Matching Charge and Grease on an Acidic OB-Fold Surface

How does a small protein hold on to a surface that is both acidic and greasy? The target here is an OB-fold domain-containing protein from a Gammaproteobacteria bacterium, and the site in question poses that problem plainly. Glutamates E56, E66, E88, E104 and E107 spread negative charge across it, while I55, L64, V71 and I72 offer hydrophobic surface between them, with the aromatic ring of Y53 close by. Charged side chains like water and must be paid for when they are buried; hydrophobic ones gain by leaving water. A binder therefore has to decide, position by position, which need to answer.

Target sequence: MNLKPSLITFILAACFSGNVLAQYTGPTTGQMHHLKEILEDSKDEQQVRIKGYLIEKTGDETYLFESDNHVISVEIEQEDFPRQEFNETHLIEITGEVDRDKGEQPEIEVDSITIVK

The binder is an 80-residue minibinder that meets this site with several strands and a long loop near its C-terminal end. In the starting model, R29, K31 and R48 formed salt bridges with target glutamates, F46 packed on the target's I55, L61 on its L64, and the loop from N66 to Y70 lay over T58, the hydrophobic patch and Q105.

Starting binder: GYEVTFRYDGKDYTAFIEELEPLGPDVARAKKEVVIDGQSLELNLFERGADLQNSVAVALLDKDKNLTPYPVEFLDIRPQ

The predicted pose of the binder on its target:
Amino acid sequence: MNLKPSLITFILAACFSGNVLAQYTGPTTGQMHHLKEILEDSKDEQQVRIKGYLIEKTGDETYLFESDNHVISVEIEQEDFPRQEFNETHLIEITGEVDRDKGEQPEIEVDSITIVK
Amino acid sequence: GYEVTFRYDGKDYTAFIEELEPLGPDVARAKKEVVIDGQSLELNLFERGADLQNSVAVALLDKDKNLTPYPVEFLDIRPQ
Repeated sequence: MNLKPSLITFILAACFSGNVLAQYTGPTTGQMHHLKEILEDSKDEQQVRIKGYLIEKTGDETYLFESDNHVISVEIEQEDFPRQEFNETHLIEITGEVDRDKGEQPEIEVDSITIVK
Repeated sequence: GYEVTFRYDGKDYTAFIEELEPLGPDVARAKKEVVIDGQSLELNLFERGADLQNSVAVALLDKDKNLTPYPVEFLDIRPQ
């Protein structure tokens, strides 16, 4: 009676867990959220997050933005537009920074656009 | 049409708007040239909603400065 030795089978179970980092995506301290306050009280480079409407293209990268019965000029690079088309009837949310030059009306340099509805 | 009242630089002005152009559901727009202290500016109105008095935003734009918006306050709109 010949007994063959069994092959040793190594089963290496490697469990690789990816780290999932939670990110806070809500409001941040120091952002202004209302255009009236931005126009009246903001300083140069003030961070903003506001909802409103793009109502007219005024130049190559400049637009008028209307929010809560107020209007401001905004600068938006083409790459920052969403792929989904929208117009002046669609509510959007923008983030960016205030640009205040002495003797000029304030503007917003837009960093992001989200279509709300 | 409509008679629109707005405030600019502490003074009240009126403009006549013949009609607002519909742009979509509950959205309409009008543009009107106005003369303020000898300066020609463009008054823009946006109606967003069904309640005329509570759905109007105004902009006062300088066409000679790339439509630079000036501070302006909407006061009233009345049908004529």

Every structure, contact and gain or loss described here was computed, and none was measured at the bench. All substitutions are in the binder, and each was compared with the parent, meaning the best design so far.

The first step was L67S, in the loop after the binder's sixth strand. L67 had packed on the target's E56 and T58, a rather polar pair for a leucine. In silico the variant performed about as well as the parent, which was kept. S67 still packed on T58 and gained a hydrogen bond to the target's T62, while the binder's A57 now also touched H70. A small polar residue probably cost little here because the leucine had no greasy partner to lose.

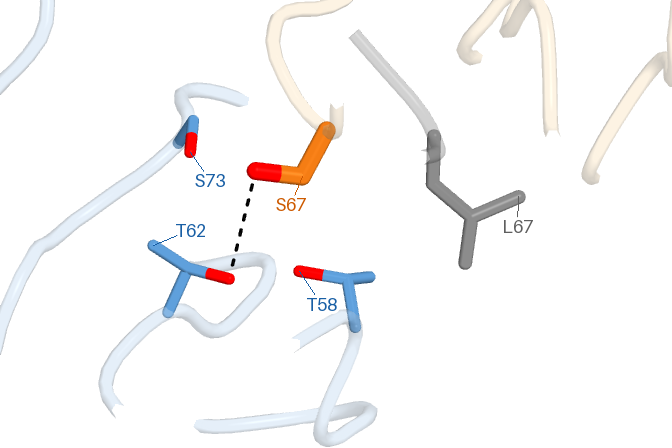
L67S in close-up, with the old side chain in gray, the new one in orange and the target's T58, T62 and S73 in blue. Each close-up shows one of several predicted models, with close polar atoms joined by dashes; the discussion ignores those that don't recur across predictions.

The second step joined two substitutions, A57S + N66K. A57, on the sixth strand, had packed on the target's E66 and N69; N66, in the following loop, had packed on T58 and hydrogen-bonded to its backbone. The pair outperformed the parent in silico by a wide margin and became the new parent. S57 kept its packing on N69, while K66 turned to the target's E104, packing on it and forming a salt bridge. Nearby, the binder's K65 now paired with E56 and packed on T58, and L67 reached L64, although P69 gave up its own contact there. A new positive charge beside an acidic residue is a likely contributor, but the two substitutions were not separated, so neither can claim the gain.

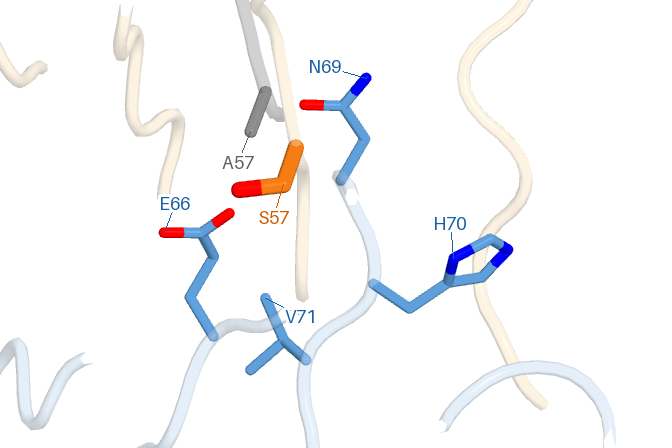
A57S in close-up, with the target's E66, N69, H70 and V71.

L61K + K65L came next, in effect trading a leucine and a lysine between two nearby positions. L61, on the sixth strand, had packed on the target's L64; K65, in the loop, had held a salt bridge with E56 and packed on T58. The double variant underperformed in silico, and the parent stayed. K61 did find a salt bridge with E56, so that charge pairing was replaced, but L65 made only slight contact with T58 and nothing took over the leucine's place on L64. The likely cost was that lost hydrophobic contact, though the pair was tested only together.

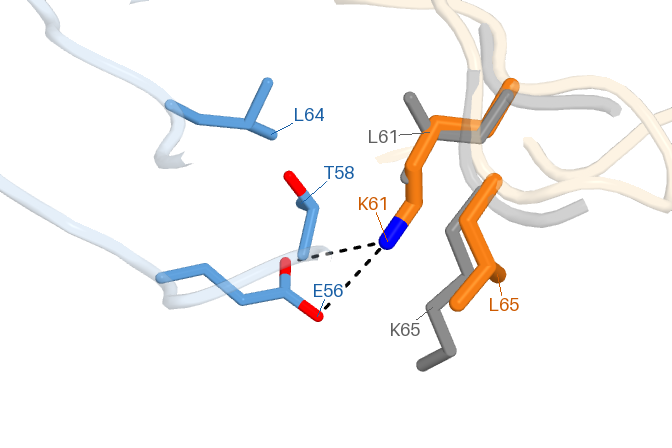
L61K + K65L in close-up, with the target's E56, T58 and L64.

The following step was F46L + K66R. F46, on the fifth strand, had packed on the target's I55, and K66 had packed on and paired with E104. This variant also underperformed the parent in silico and was set aside. L46 still packed on I55 and added a contact with E66, but R66 held no steady contact with the target. The loss of the charge pairing with E104 may explain the result, even though arginine carries the same charge as lysine; the share owed to F46L cannot be told from this step.

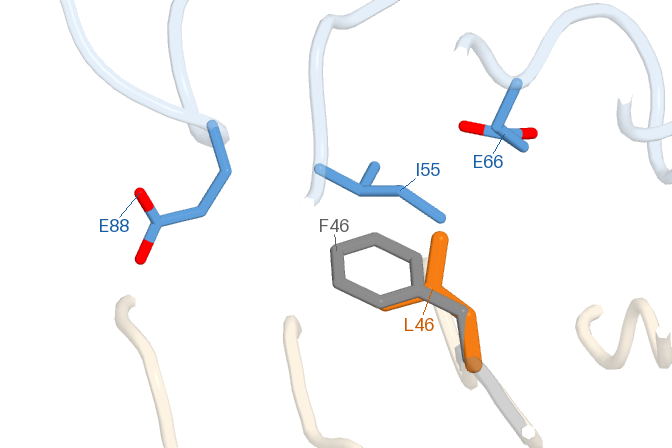
F46L in close-up, with the target's I55, E66 and E88.

T68F placed a large aromatic ring in the loop, where T68 had met the target's Q105 through a hydrogen bond from its own backbone. In silico it underperformed, and the parent was unchanged. The backbone hydrogen bond to Q105 was still there, as might be expected when only the side chain changes, and the ring added no recorded contact of its own. The contacts do not account for the drop; an exposed greasy ring with no partner is one possible reason.

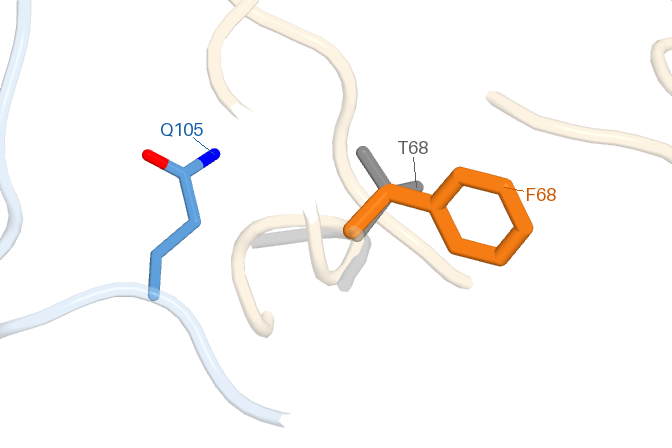
T68F in close-up, with the target's Q105.

With N44L, attention moved to the fifth strand, where N44 had only grazed the target's E56. The variant outperformed the parent in silico and replaced it. L44 packed on E56, and the binder's R29 regained a salt bridge with the same glutamate. A leucine against a glutamate looks odd, but a glutamate side chain has a nonpolar stretch below its charged end, and the larger, greasier residue probably covered more of it than asparagine did.

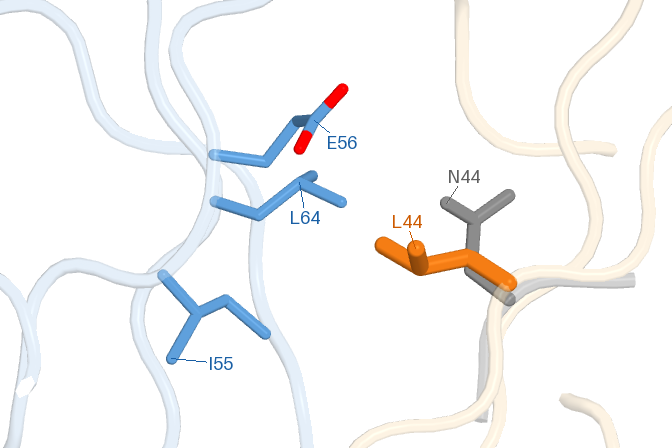
N44L in close-up, with the target's I55, E56 and L64.

S55A removed a hydroxyl from the loop leading into the sixth strand. S55 had made only a faint contact with the target's N69. The result in silico was level with the parent, which was retained. A55 made the same faint contact, so the hydroxyl was probably doing no work at the interface.

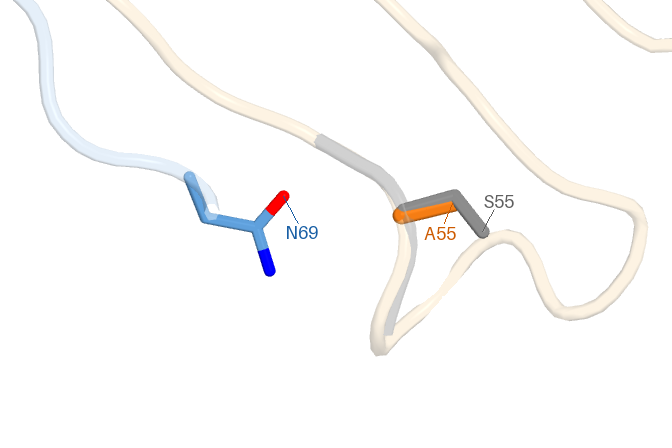
S55A in close-up, with the target's N69.

F46I returned to the fifth strand. In the current parent, F46 packed on the target's I55 and E88. The isoleucine outperformed it in silico and was carried forward. I46 packed on I55 alone, and R48 now also packed on E66. Other changes look unfavorable: L44 lost its packing on E56, and the binder's E42 came close to that same glutamate, like charge facing like. The contact list therefore does not explain the gain. What can be said is that a smaller, nonaromatic side chain was enough to cover I55, whereas the leucine tried earlier had come with K66R and in a different parent, so the two results cannot be compared directly.

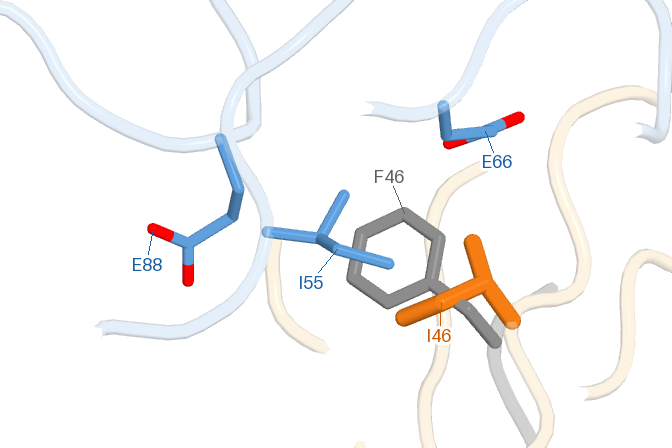
F46I in close-up, with the target's I55, E66 and E88.

D64N took a negative charge out of the loop, at a position where D64 had lightly touched the target's T58. In silico it neither gained nor lost appreciably, and the parent stayed. N64 touched T58 just as lightly. On so acidic a surface, dropping a negative charge might seem an easy gain, but this one probably lay too far from the target's glutamates to matter.

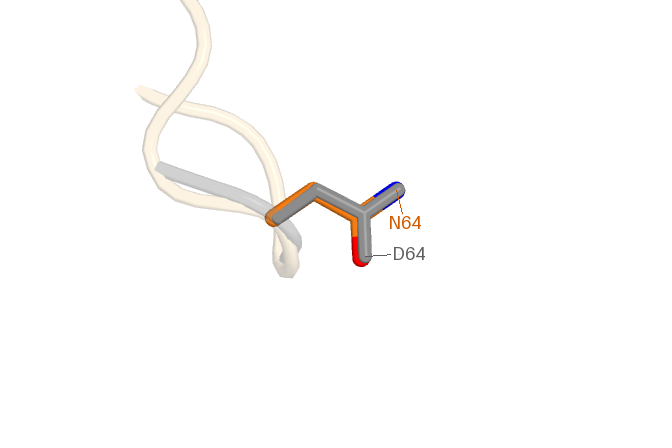
D64N in close-up, where no target residue lies near enough to be drawn.

R29I tested one of the binder's charge pairs. R29, on the fourth strand, had formed a salt bridge with the target's E56. The variant came out on a par with the parent in silico, and the parent was kept. I29 made only slight contact with E56, yet E42 no longer sat close to that glutamate. Losing an attraction may have been offset by easing a repulsion, and salt bridges on exposed surfaces often contribute little because water competes for the charges.

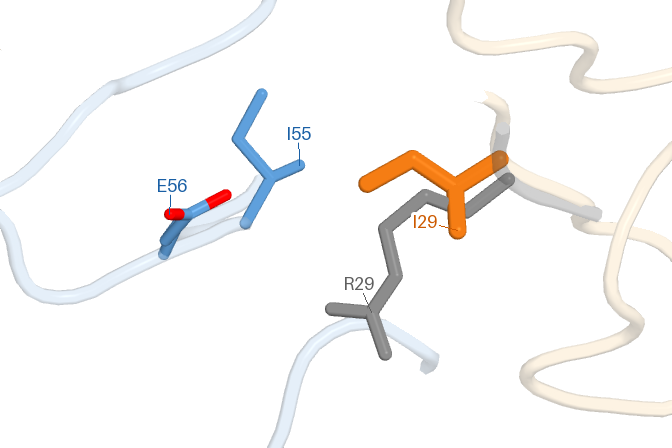
R29I in close-up, with the target's I55 and E56.

R29H + K65R touched the same region. R29 again began with its salt bridge to the target's E56, while K65 packed on T58. Once more the outcome in silico was about equal, and the parent went unchanged. H29 held no steady contact with the target, but R65 formed a salt bridge with E56. One positive charge thus seems to have stood in for another, which would fit the even result, though the two substitutions were not tested apart.

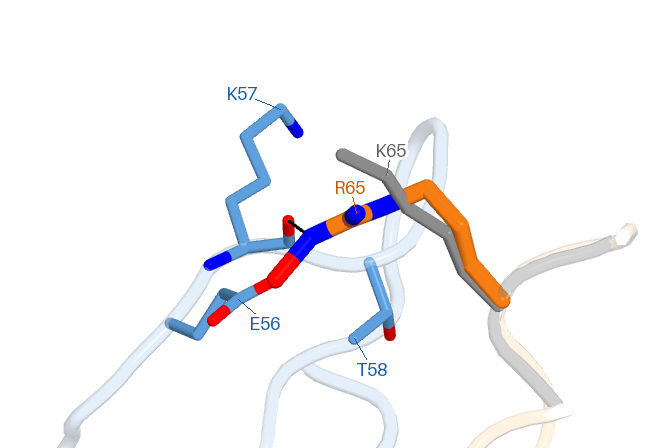
K65R in close-up, with the target's E56, K57 and T58.

L67E revisited the loop position of the first step, but in a changed setting: L67 now packed on the target's L64, I72 and S73. The variant underperformed in silico by a large margin, and the parent held. E67 made only slight contact with L64, S73 and E107. Elsewhere, S57 gained hydrogen bonds to E66 and N69, but N54 lost its backbone hydrogen bond to N69, and K65 and K66 lost their packing on T58 and E104. Putting a negative charge against hydrophobic residues, with the target's E107 nearby, is the probable fault.

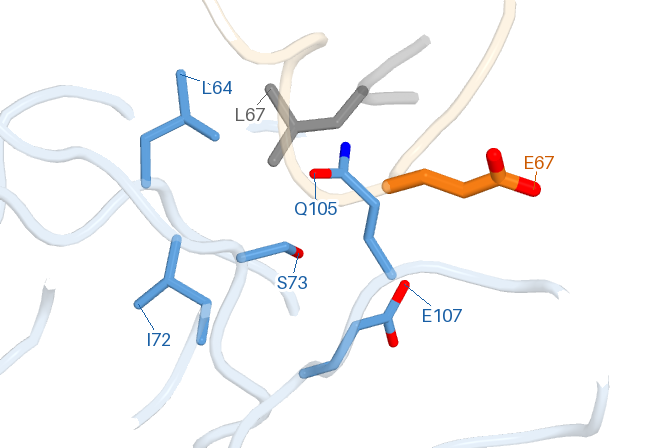
L67E in close-up, with the target's L64, I72, S73, Q105 and E107.

K66R came next on its own. K66 had packed on the target's E104 and formed a salt bridge with it. In silico the arginine kept pace with the parent without surpassing it, so the lysine remained. R66 kept the salt bridge but not the packing. Either basic side chain appears able to answer E104 here, which suggests that charge matters more than the choice between the two.

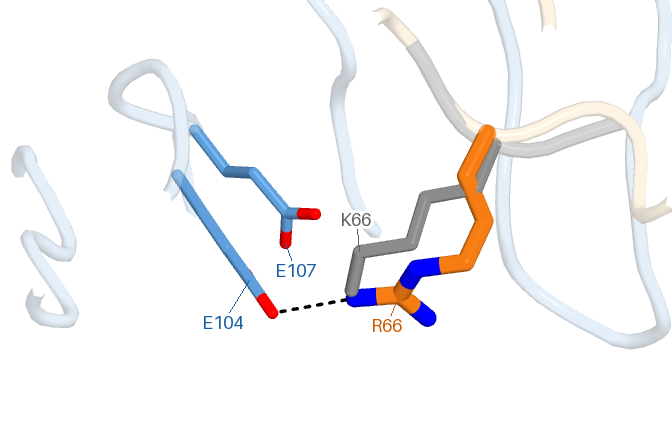
K66R in close-up, with the target's E104 and E107.

L23H + R48N changed two strands at once. L23, on the third, had packed on the target's E88. R48, on the fifth, had packed on Y53 and E66, formed a salt bridge with E66 and hydrogen-bonded to the backbone of E88. The double variant fell far below the parent in silico and was dropped. H23 made a hydrogen bond to E88, and N48 kept its packing on Y53 and a hydrogen bond to E66, but the salt bridge and the bond to E88's backbone were gone. Asparagine is shorter than arginine and uncharged, which would account for those losses, though L23H may have added to the damage.

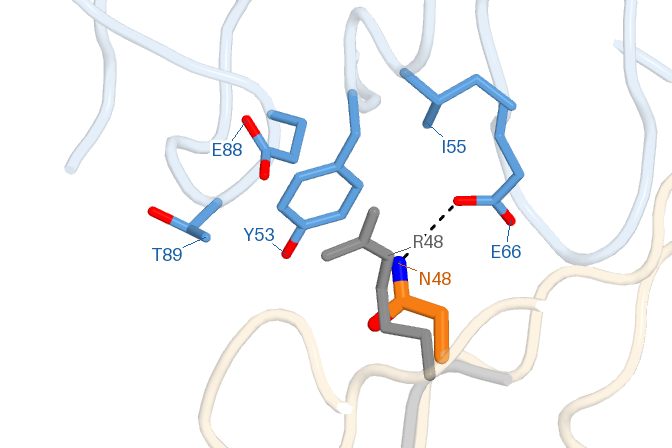
R48N in close-up, with the target's Y53, I55, E66, E88 and T89.

S57Q + K65A followed. S57, on the sixth strand, had packed on the target's N69, and K65 on T58. The pair underperformed in silico by a wide margin, leaving the parent in place. Q57 in fact made more contacts than serine, packing on and hydrogen-bonding to both E66 and N69, while A65 had no steady contact. At the same time N54 lost its backbone hydrogen bond to N69, and K66 lost both its packing and its salt bridge with E104. The larger side chain may have disturbed its surroundings, but that remains a guess, and K65A cannot be cleared.

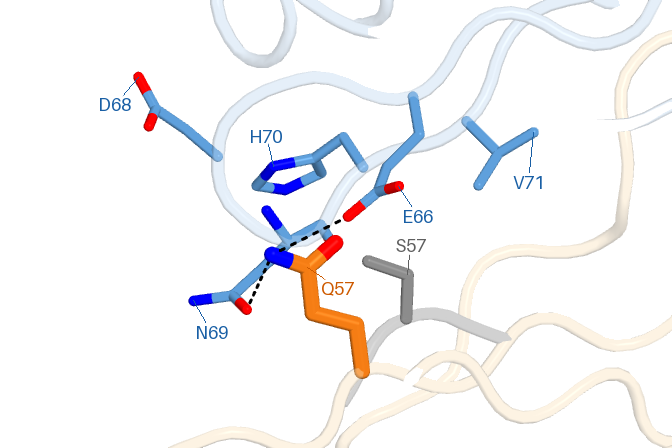
S57Q in close-up, with the target's E66, D68, N69, H70 and V71.

R48W put the question to position 48 alone. R48 still had its full set of partners: packing on the target's Y53 and E66, the salt bridge with E66 and the hydrogen bond to the backbone of E88. Tryptophan underperformed by a large margin in silico, and the arginine stayed. W48 kept only the packing on Y53, although S57 picked up contacts with E66. An aromatic ring can lie against a tyrosine, but it carries no charge to answer E66, and that is the likely reason for the drop.

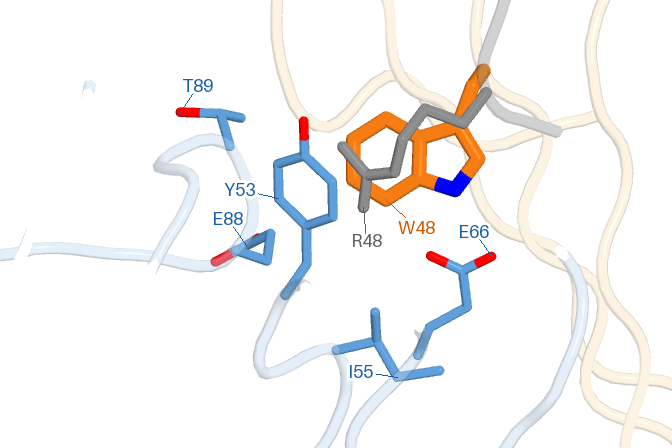
R48W in close-up, with the target's Y53, I55, E66, E88 and T89.

L44Q made the fifth-strand leucine polar again. L44 had by now only light contacts with the target's I55, E56 and L64. The glutamine underperformed the parent in silico, and the leucine was kept. Q44 formed a hydrogen bond to E56, and R29 gained one to the backbone of I55, so the variant lost ground despite new polar contacts. Near I55 and L64, a greasy side chain probably pays better than a hydrogen bond that must compete with water.

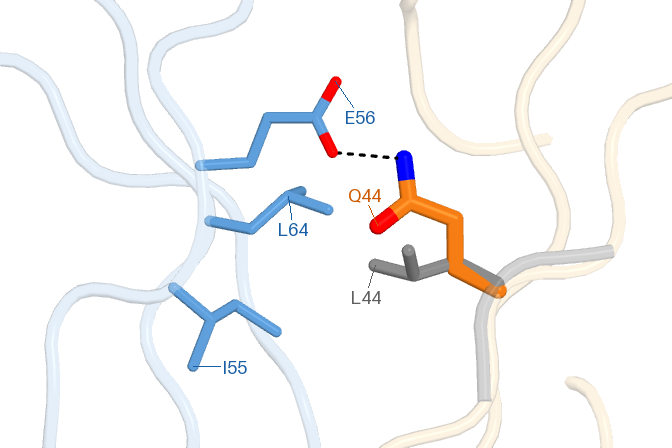
L44Q in close-up, with the target's I55, E56 and L64.

The best design was therefore the parent that carried N44L, F46I, A57S and N66K together. It outperformed the starting design in silico by a large margin, and its interface was modelled with confidence. Whether it binds in reality is unknown.

Best binder: GYEVTFRYDGKDYTAFIEELEPLGPDVARAKKEVVIDGQSLELLLIERGADLQNSVSVALLDKDKKLTPYPVEFLDIRPQ

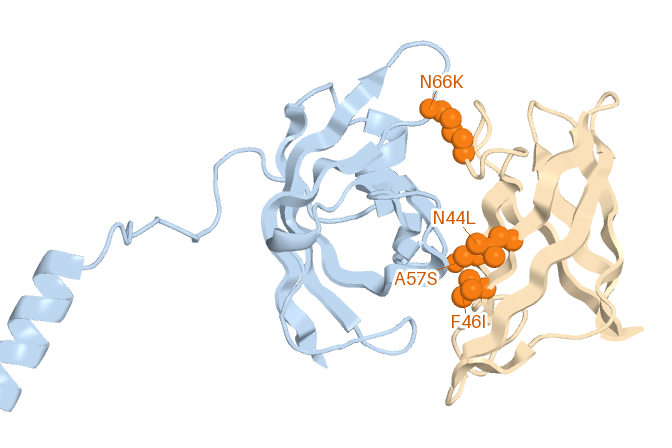
The whole complex, with the target in pale blue, the binder in pale orange and the side chains that differ from the start as orange spheres.

What the predictions favor for this target is a binder that sorts its chemistry by neighborhood. Position 48 wants arginine, whose charge answers E66 while its side chain also reaches Y53 and the backbone of E88; tryptophan alone failed there, as did asparagine in company with L23H. Position 66 wants a basic residue facing E104, with lysine and arginine about equal when compared directly. Around E56, positive charge looks useful but movable: R29 could be replaced without a predicted cost, and K65 was never tested alone.

The hydrophobic patch wants grease. Leucine is favored at 67 once it rests on L64 and I72, and a glutamate there is to be avoided. Leucine at 44 did better than asparagine or glutamine, and isoleucine at 46 better than phenylalanine, for reasons the contacts leave open. Leucine at 61 suits L64, though its replacement was tried only alongside another change. At 57, small serine sits well beside N69, and the one larger residue tried there fared badly in a pair. The loop at 68 is best left without a bulky ring, so that its backbone can meet Q105 undisturbed. The broader lesson is that a new hydrogen bond or salt bridge is no sure gain: it has to be weighed against the contact it replaces.